Target, UPF0235 protein GX267_09580 from Fibrobacter sp.: MKNCSIEIRLKPRAKKDQIQLSEDGTLEVSVTSPPVDNKANQHLIKLLADKLDLPKRSLEIIRGEHCRNKVISVEGLSGDEIIQRLKQ

Starting nanobody, numbered sequentially along the chain: QVQLVESGGGLVQAGGSLRLSCAASGSISIIITMGWYRQAPGKERELVAAIQFVFGGIYYADSVKGRFTISRDNAKNTVYLQMNSLKPEDTAVYYCAAKTITTFSRYWGQGTQVTVSS

Nothing here is measured; all structures and effects on binding are computed predictions.

## Step 1: Phe104 to Ala

With Phe104 to Ala in the binder's CDR3, predicted binding strength is higher than for the starting design. Both side chains rest against target Glu7, and binder Arg106 gains a salt bridge with target Asp24. The ring appears dispensable, and removing it may let the loop settle more favorably. Ala104 is carried forward.

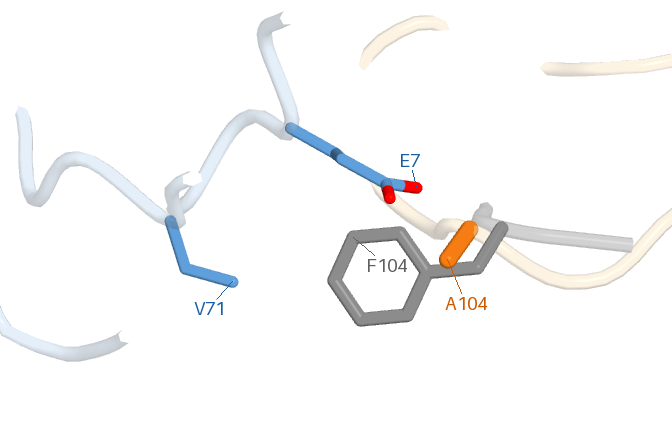
Phe104 to Ala, with the old side chain in gray, the new one in orange, and target Glu7 and Val71 in blue. Here and below, any dashes link polar atoms that lie close in one sampled model; only those that persist from model to model count as bonds in the text.

## Step 2: Gln52 to Lys

Relative to the best design so far, Gln52 to Lys in CDR2 is predicted to bind worse. Lysine, like glutamine, contacts target Leu21 and hydrogen-bonds to its backbone. Binder Val54 also reaches target Lys87, and binder Lys99 forms a salt bridge with target Glu7. These contacts do not explain the decline, though placing a charge beside a leucine may be costly.

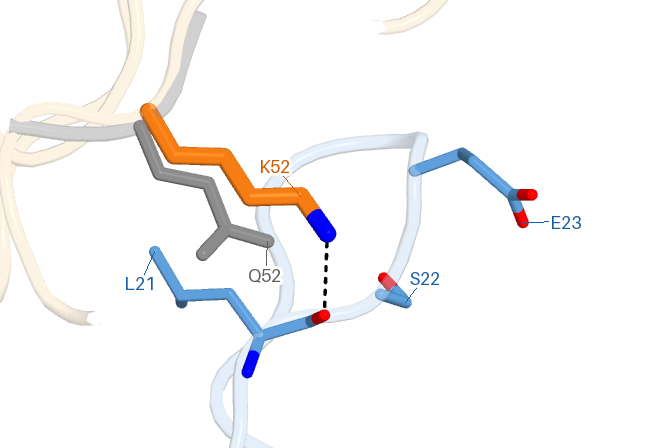
Gln52 to Lys beside target Leu21, Ser22 and Glu23.

## Step 3: Ile30 to Leu, Phe53 to Val

The modelled affinity with Ile30 to Leu in CDR1 and Phe53 to Val in CDR2 trails that of the best design so far. Position 30 still meets target Gly79 and Asp80, and position 53 still only grazes target Lys87. Binder Val54, however, loses its hydrophobic contact with target Leu86, which may contribute.

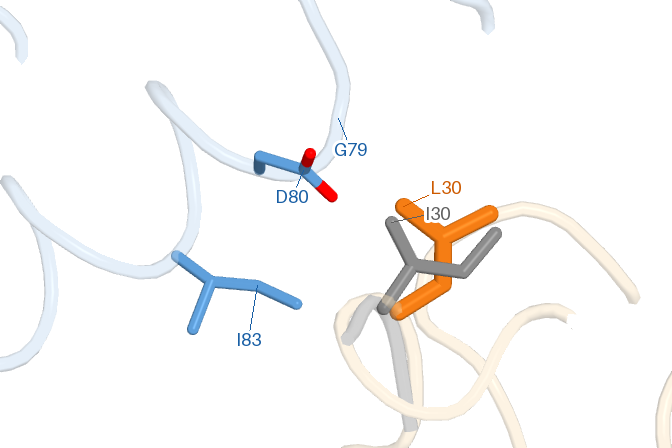
Ile30 to Leu beside target Gly79, Asp80 and Ile83.

## Step 4: Ser29 to Pro, Phe55 to Tyr

Predicted binding strength with Ser29 to Pro in CDR1 and Phe55 to Tyr in CDR2 is lower than for the best design so far. Proline gives up the serine's hydrogen bond to target Asp80. Tyrosine keeps most of the ring's contacts but loses target Leu27, while binder Val54 shifts from target Leu86 to Leu21. Either substitution could be responsible.

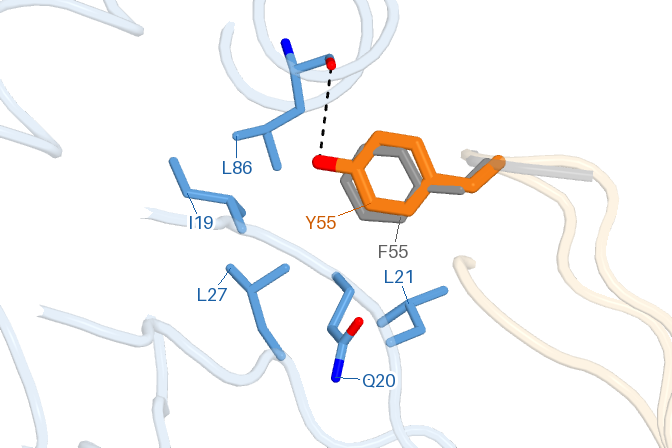
Phe55 to Tyr among target Ile19, Gln20, Leu21, Leu27 and Leu86.

## Step 5: Lys99 to Arg

Lys99 to Arg in CDR3 is expected to bind about as well as the best design so far. Arginine stays against target Gly25 and adds hydrogen bonds to its backbone and to target Thr26, but binder Ile101 loses contact with target Ile82. The gains and the loss may cancel, and Lys99 stays.

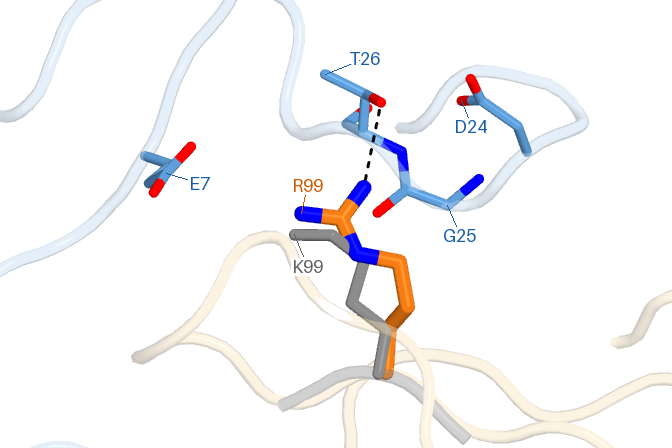
Lys99 to Arg near target Glu7, Asp24, Gly25 and Thr26.

## Step 6: Ser29 to Ile

The computed affinity with Ser29 to Ile falls below that of the best design so far. A hydrogen bond to target Asp80 becomes simple packing, and a hydrocarbon is probably a poorer partner than a hydroxyl for that carboxylate.

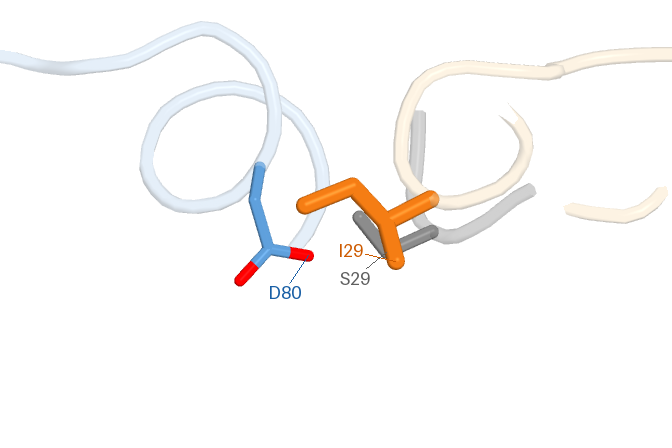
Ser29 to Ile beside target Asp80.

## Step 7: Thr103 to Arg

For Thr103 to Arg in CDR3, predicted binding strength is about level with the best design so far. Threonine has no stable target contact, and arginine only brushes target Glu7, forming no salt bridge despite its opposite charge. Binder Ile101 picks up target Leu27 without evident benefit. Thr103 stays.

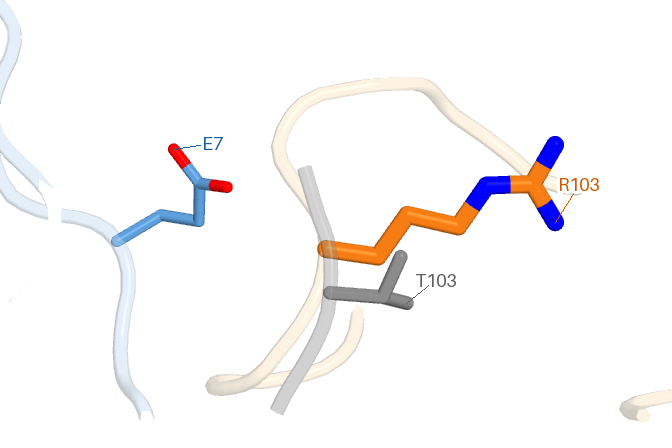
Thr103 to Arg near target Glu7.

## Step 8: Ile30 to Leu

Relative to the best design so far, Ile30 to Leu alone is predicted to bind about the same. Both isomers lie against target Gly79 and Asp80, and Ile30 is retained. The decline in step 3 therefore probably comes from Phe53 to Val or from the pairing, even though binder Phe53 hardly meets the target.

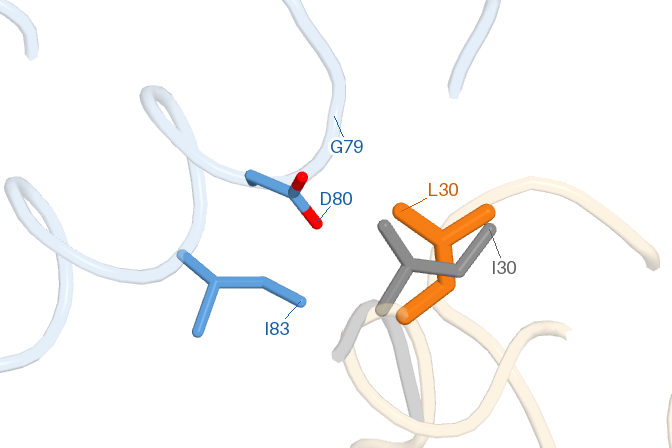
Ile30 to Leu with target Gly79, Asp80 and Ile83.

## Step 9: Gln52 to Trp, Ile101 to Tyr

The modelled affinity with Gln52 to Trp in CDR2 and Ile101 to Tyr in CDR3 falls far short of the best design so far. Beforehand, Gln52 hydrogen-bonds to the backbone of target Leu21, and Ile101 sits among target Ile6, Ile82 and Ile83. The variant cannot be placed reliably on the target, so its contacts are unknown. Crowding by one or both large rings is plausible.

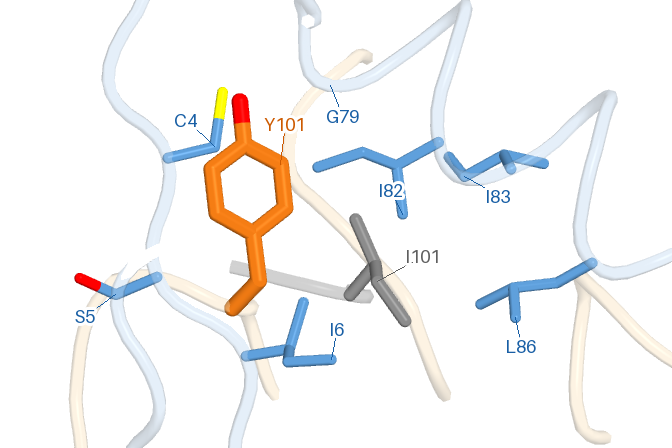
Ile101 to Tyr with target residues including Ile6, Gly79, Ile82 and Ile83.

## Step 10: Val54 to Gln, Ala104 to Ile

With Val54 to Gln in CDR2 and Ala104 to Ile in CDR3, computed binding strength is lower than for the best design so far. Position 54 moves from target Leu86 to Ile83 and Lys87, and position 104 from target Glu7 to Val71. Binder Phe55 loses target Ile19, Gln20 and Leu27. That loss may outweigh the new contacts of binder Ile30, Gln52 and Lys99 with target Ile83, Ser22 and Glu7, respectively.

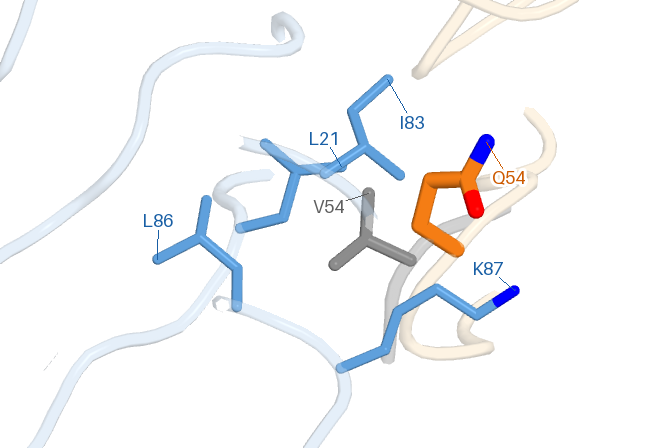
Val54 to Gln near target Leu21, Ile83, Leu86 and Lys87.

## Step 11: Lys99 to Tyr

Lys99 to Tyr is expected to bind worse than the best design so far. The ring extends contact from target Gly25 to Asp24 and Thr26, and binder Ala104 gains a backbone hydrogen bond to target Glu7. However, binder Phe55 loses target Leu27, binder Ile101 loses target Ile82, and binder Arg106 loses its hydrogen bond to the target Asp24 backbone. The ring seems to fit at the expense of other contacts.

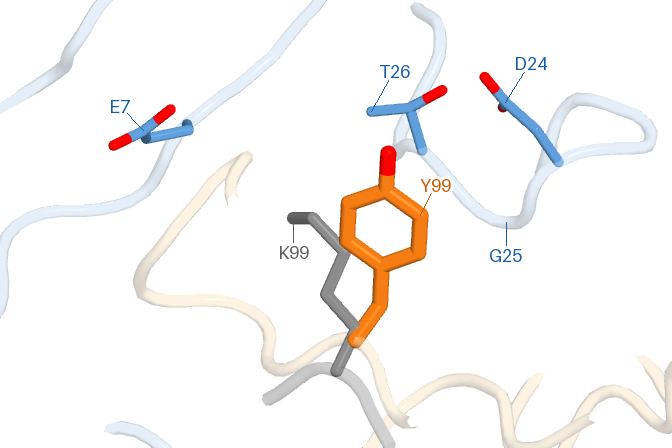
Lys99 to Tyr near target Glu7, Asp24, Gly25 and Thr26.

## Step 12: Thr33 to Ser, Ile101 to Leu

The predicted affinity with Thr33 to Ser in CDR1 and Ile101 to Leu in CDR3 exceeds that of the best design so far. Serine only skims target Leu21 and Gly25, whereas threonine rests on the latter. Leucine keeps target Ile6, Ile82 and Ile83, adds Gly79, and forms a backbone-to-backbone hydrogen bond with target Glu7. Its different branching may seat the loop better, although neither substitution is tested alone. Both are carried forward.

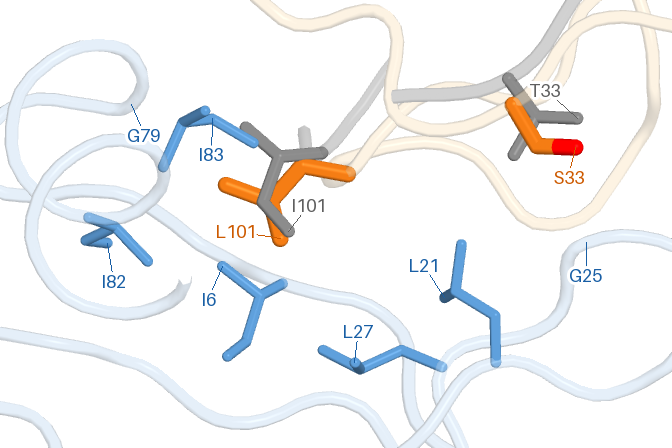
Ile101 to Leu and Thr33 to Ser with target residues including Ile6, Gly25, Gly79, Ile82 and Ile83.

## Step 13: Thr102 to Lys

For Thr102 to Lys in CDR3, modelled binding strength is lower than for the best design so far. Light contact along target Cys4 to Glu7 becomes packing against Cys4. Binder Ile30 also gains target Ile83, and binder Ala104 gains a backbone hydrogen bond to target Glu7. The contacts leave the decline unexplained.

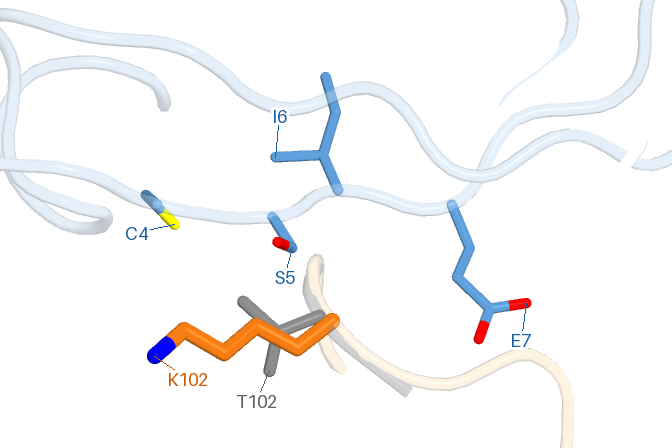
Thr102 to Lys beside target Cys4, Ser5, Ile6 and Glu7.

## Step 14: Ser29 to Tyr, Arg106 to Tyr

Relative to the best design so far, Ser29 to Tyr in CDR1 with Arg106 to Tyr in CDR3 is predicted to bind far worse. Tyr29 lies against target Asp80, which serine now only grazes. Tyr106 keeps the packing and hydrogen bond at target Asp24 but cannot form the salt bridge, while binder Lys99 gains a hydrogen bond to target Thr26. The lost charge pair is a likely cost, though Tyr29 may contribute.

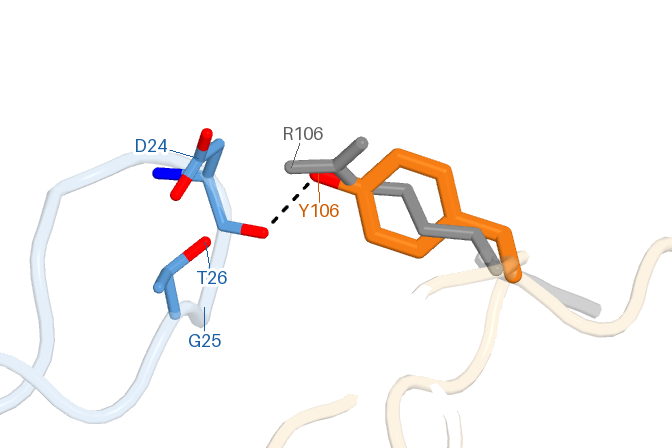
Arg106 to Tyr near target Asp24, Gly25 and Thr26.

## Step 15: Ile30 to Tyr, Leu101 to His

The computed affinity with Ile30 to Tyr and Leu101 to His trails that of the best design so far by a wide margin. Position 30 still contacts target Gly79. Histidine keeps the backbone bond with target Glu7 and adds a hydrogen bond to the Gly79 backbone, but loses target Ile6 and Ile82. A polar ring probably suits this hydrophobic patch poorly, although its effect is not isolated.

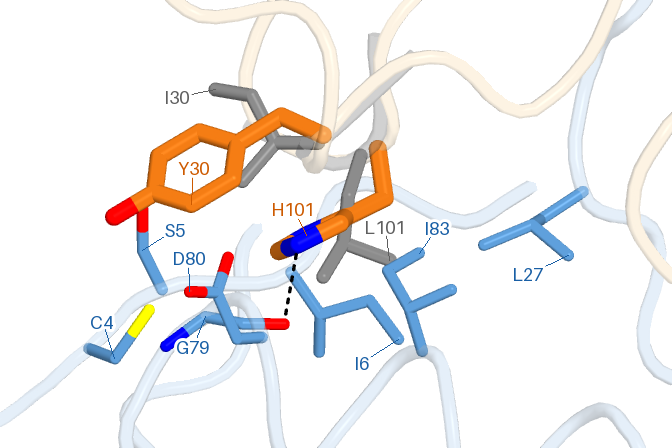
Leu101 to His and Ile30 to Tyr with target residues including Ile6, Gly79, Asp80 and Ile83.

## Step 16: Gln52 to Lys, Arg106 to Pro

With Gln52 to Lys and Arg106 to Pro, predicted binding strength is lower than for the best design so far. Lys52 preserves the contacts with target Leu21, but proline loses every interaction with target Asp24. Binder Lys99 again hydrogen-bonds to target Thr26. Since Lys52 alone is unfavorable in step 2, the proline's share is uncertain.

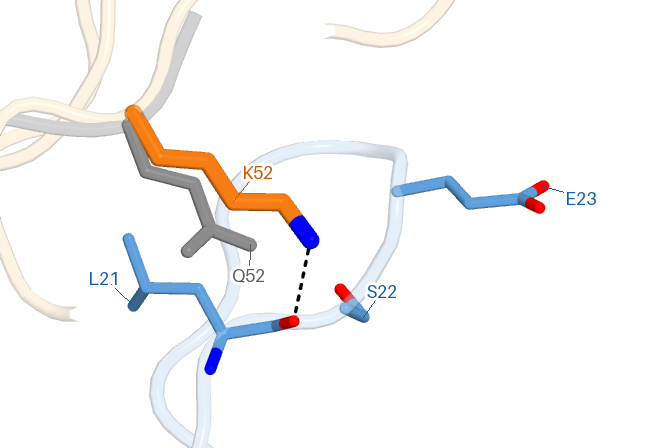
Gln52 to Lys with target Leu21, Ser22 and Glu23.

## Step 17: Thr103 to Arg

Thr103 to Arg, now alongside Ser33 and Leu101, is expected to bind about the same as the best design so far. Both side chains make only glancing contact with target Glu7, which suggests a peripheral position. Thr103 is retained.

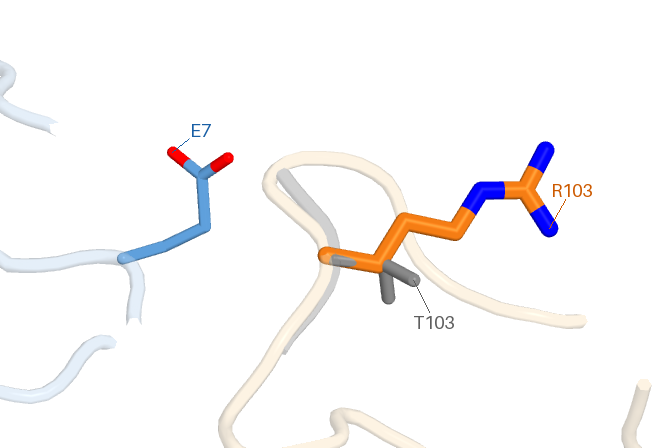
Thr103 to Arg beside target Glu7.

## Final design and target preferences

The best design overall: QVQLVESGGGLVQAGGSLRLSCAASGSISIIISMGWYRQAPGKERELVAAIQFVFGGIYYADSVKGRFTISRDNAKNTVYLQMNSLKPEDTAVYYCAAKTLTTASRYWGQGTQVTVSS

It carries Thr33 to Ser, Ile101 to Leu and Phe104 to Ala, and is predicted to bind far better than the starting design, with a confidently modelled interface.

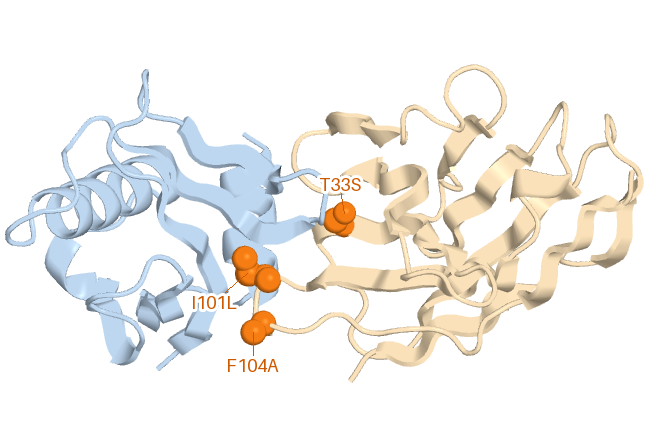
The final complex, with the target in pale blue, the binder in pale orange, and side chains that differ from the start as orange spheres.

The predictions favor a hydrophobic center. Binder Leu101 meets target Ile6, Gly79, Ile82 and Ile83 and pairs its backbone with Glu7, while binder Phe55 covers target Ile19, Gln20, Leu21, Leu27 and Leu86. The binder's aliphatic Ile30, Ile32 and Val54 complete this surface.

Around it, they favor neutral Gln52 on the binder for the backbone of target Leu21, and positively charged Arg106 for target Asp24. Binder Leu47 and Tyr59 rest against target Glu23. Small side chains suit binder positions 29 and 104, and Ser33 does well together with Leu101. There is some latitude at binder positions 30 (Ile or Leu), 99 (Lys or Arg) and 103 (Thr or Arg).

On the binder, the predictions disfavor lysine at 52 or 102, isoleucine at 29 and tyrosine at 99. Paired substitutions also argue, less directly, against polar rings at 101, added polarity at 54 or 55, and removing Phe53 or Arg106. Extra contacts often bring no predicted gain, particularly when existing hydrophobic packing is lost.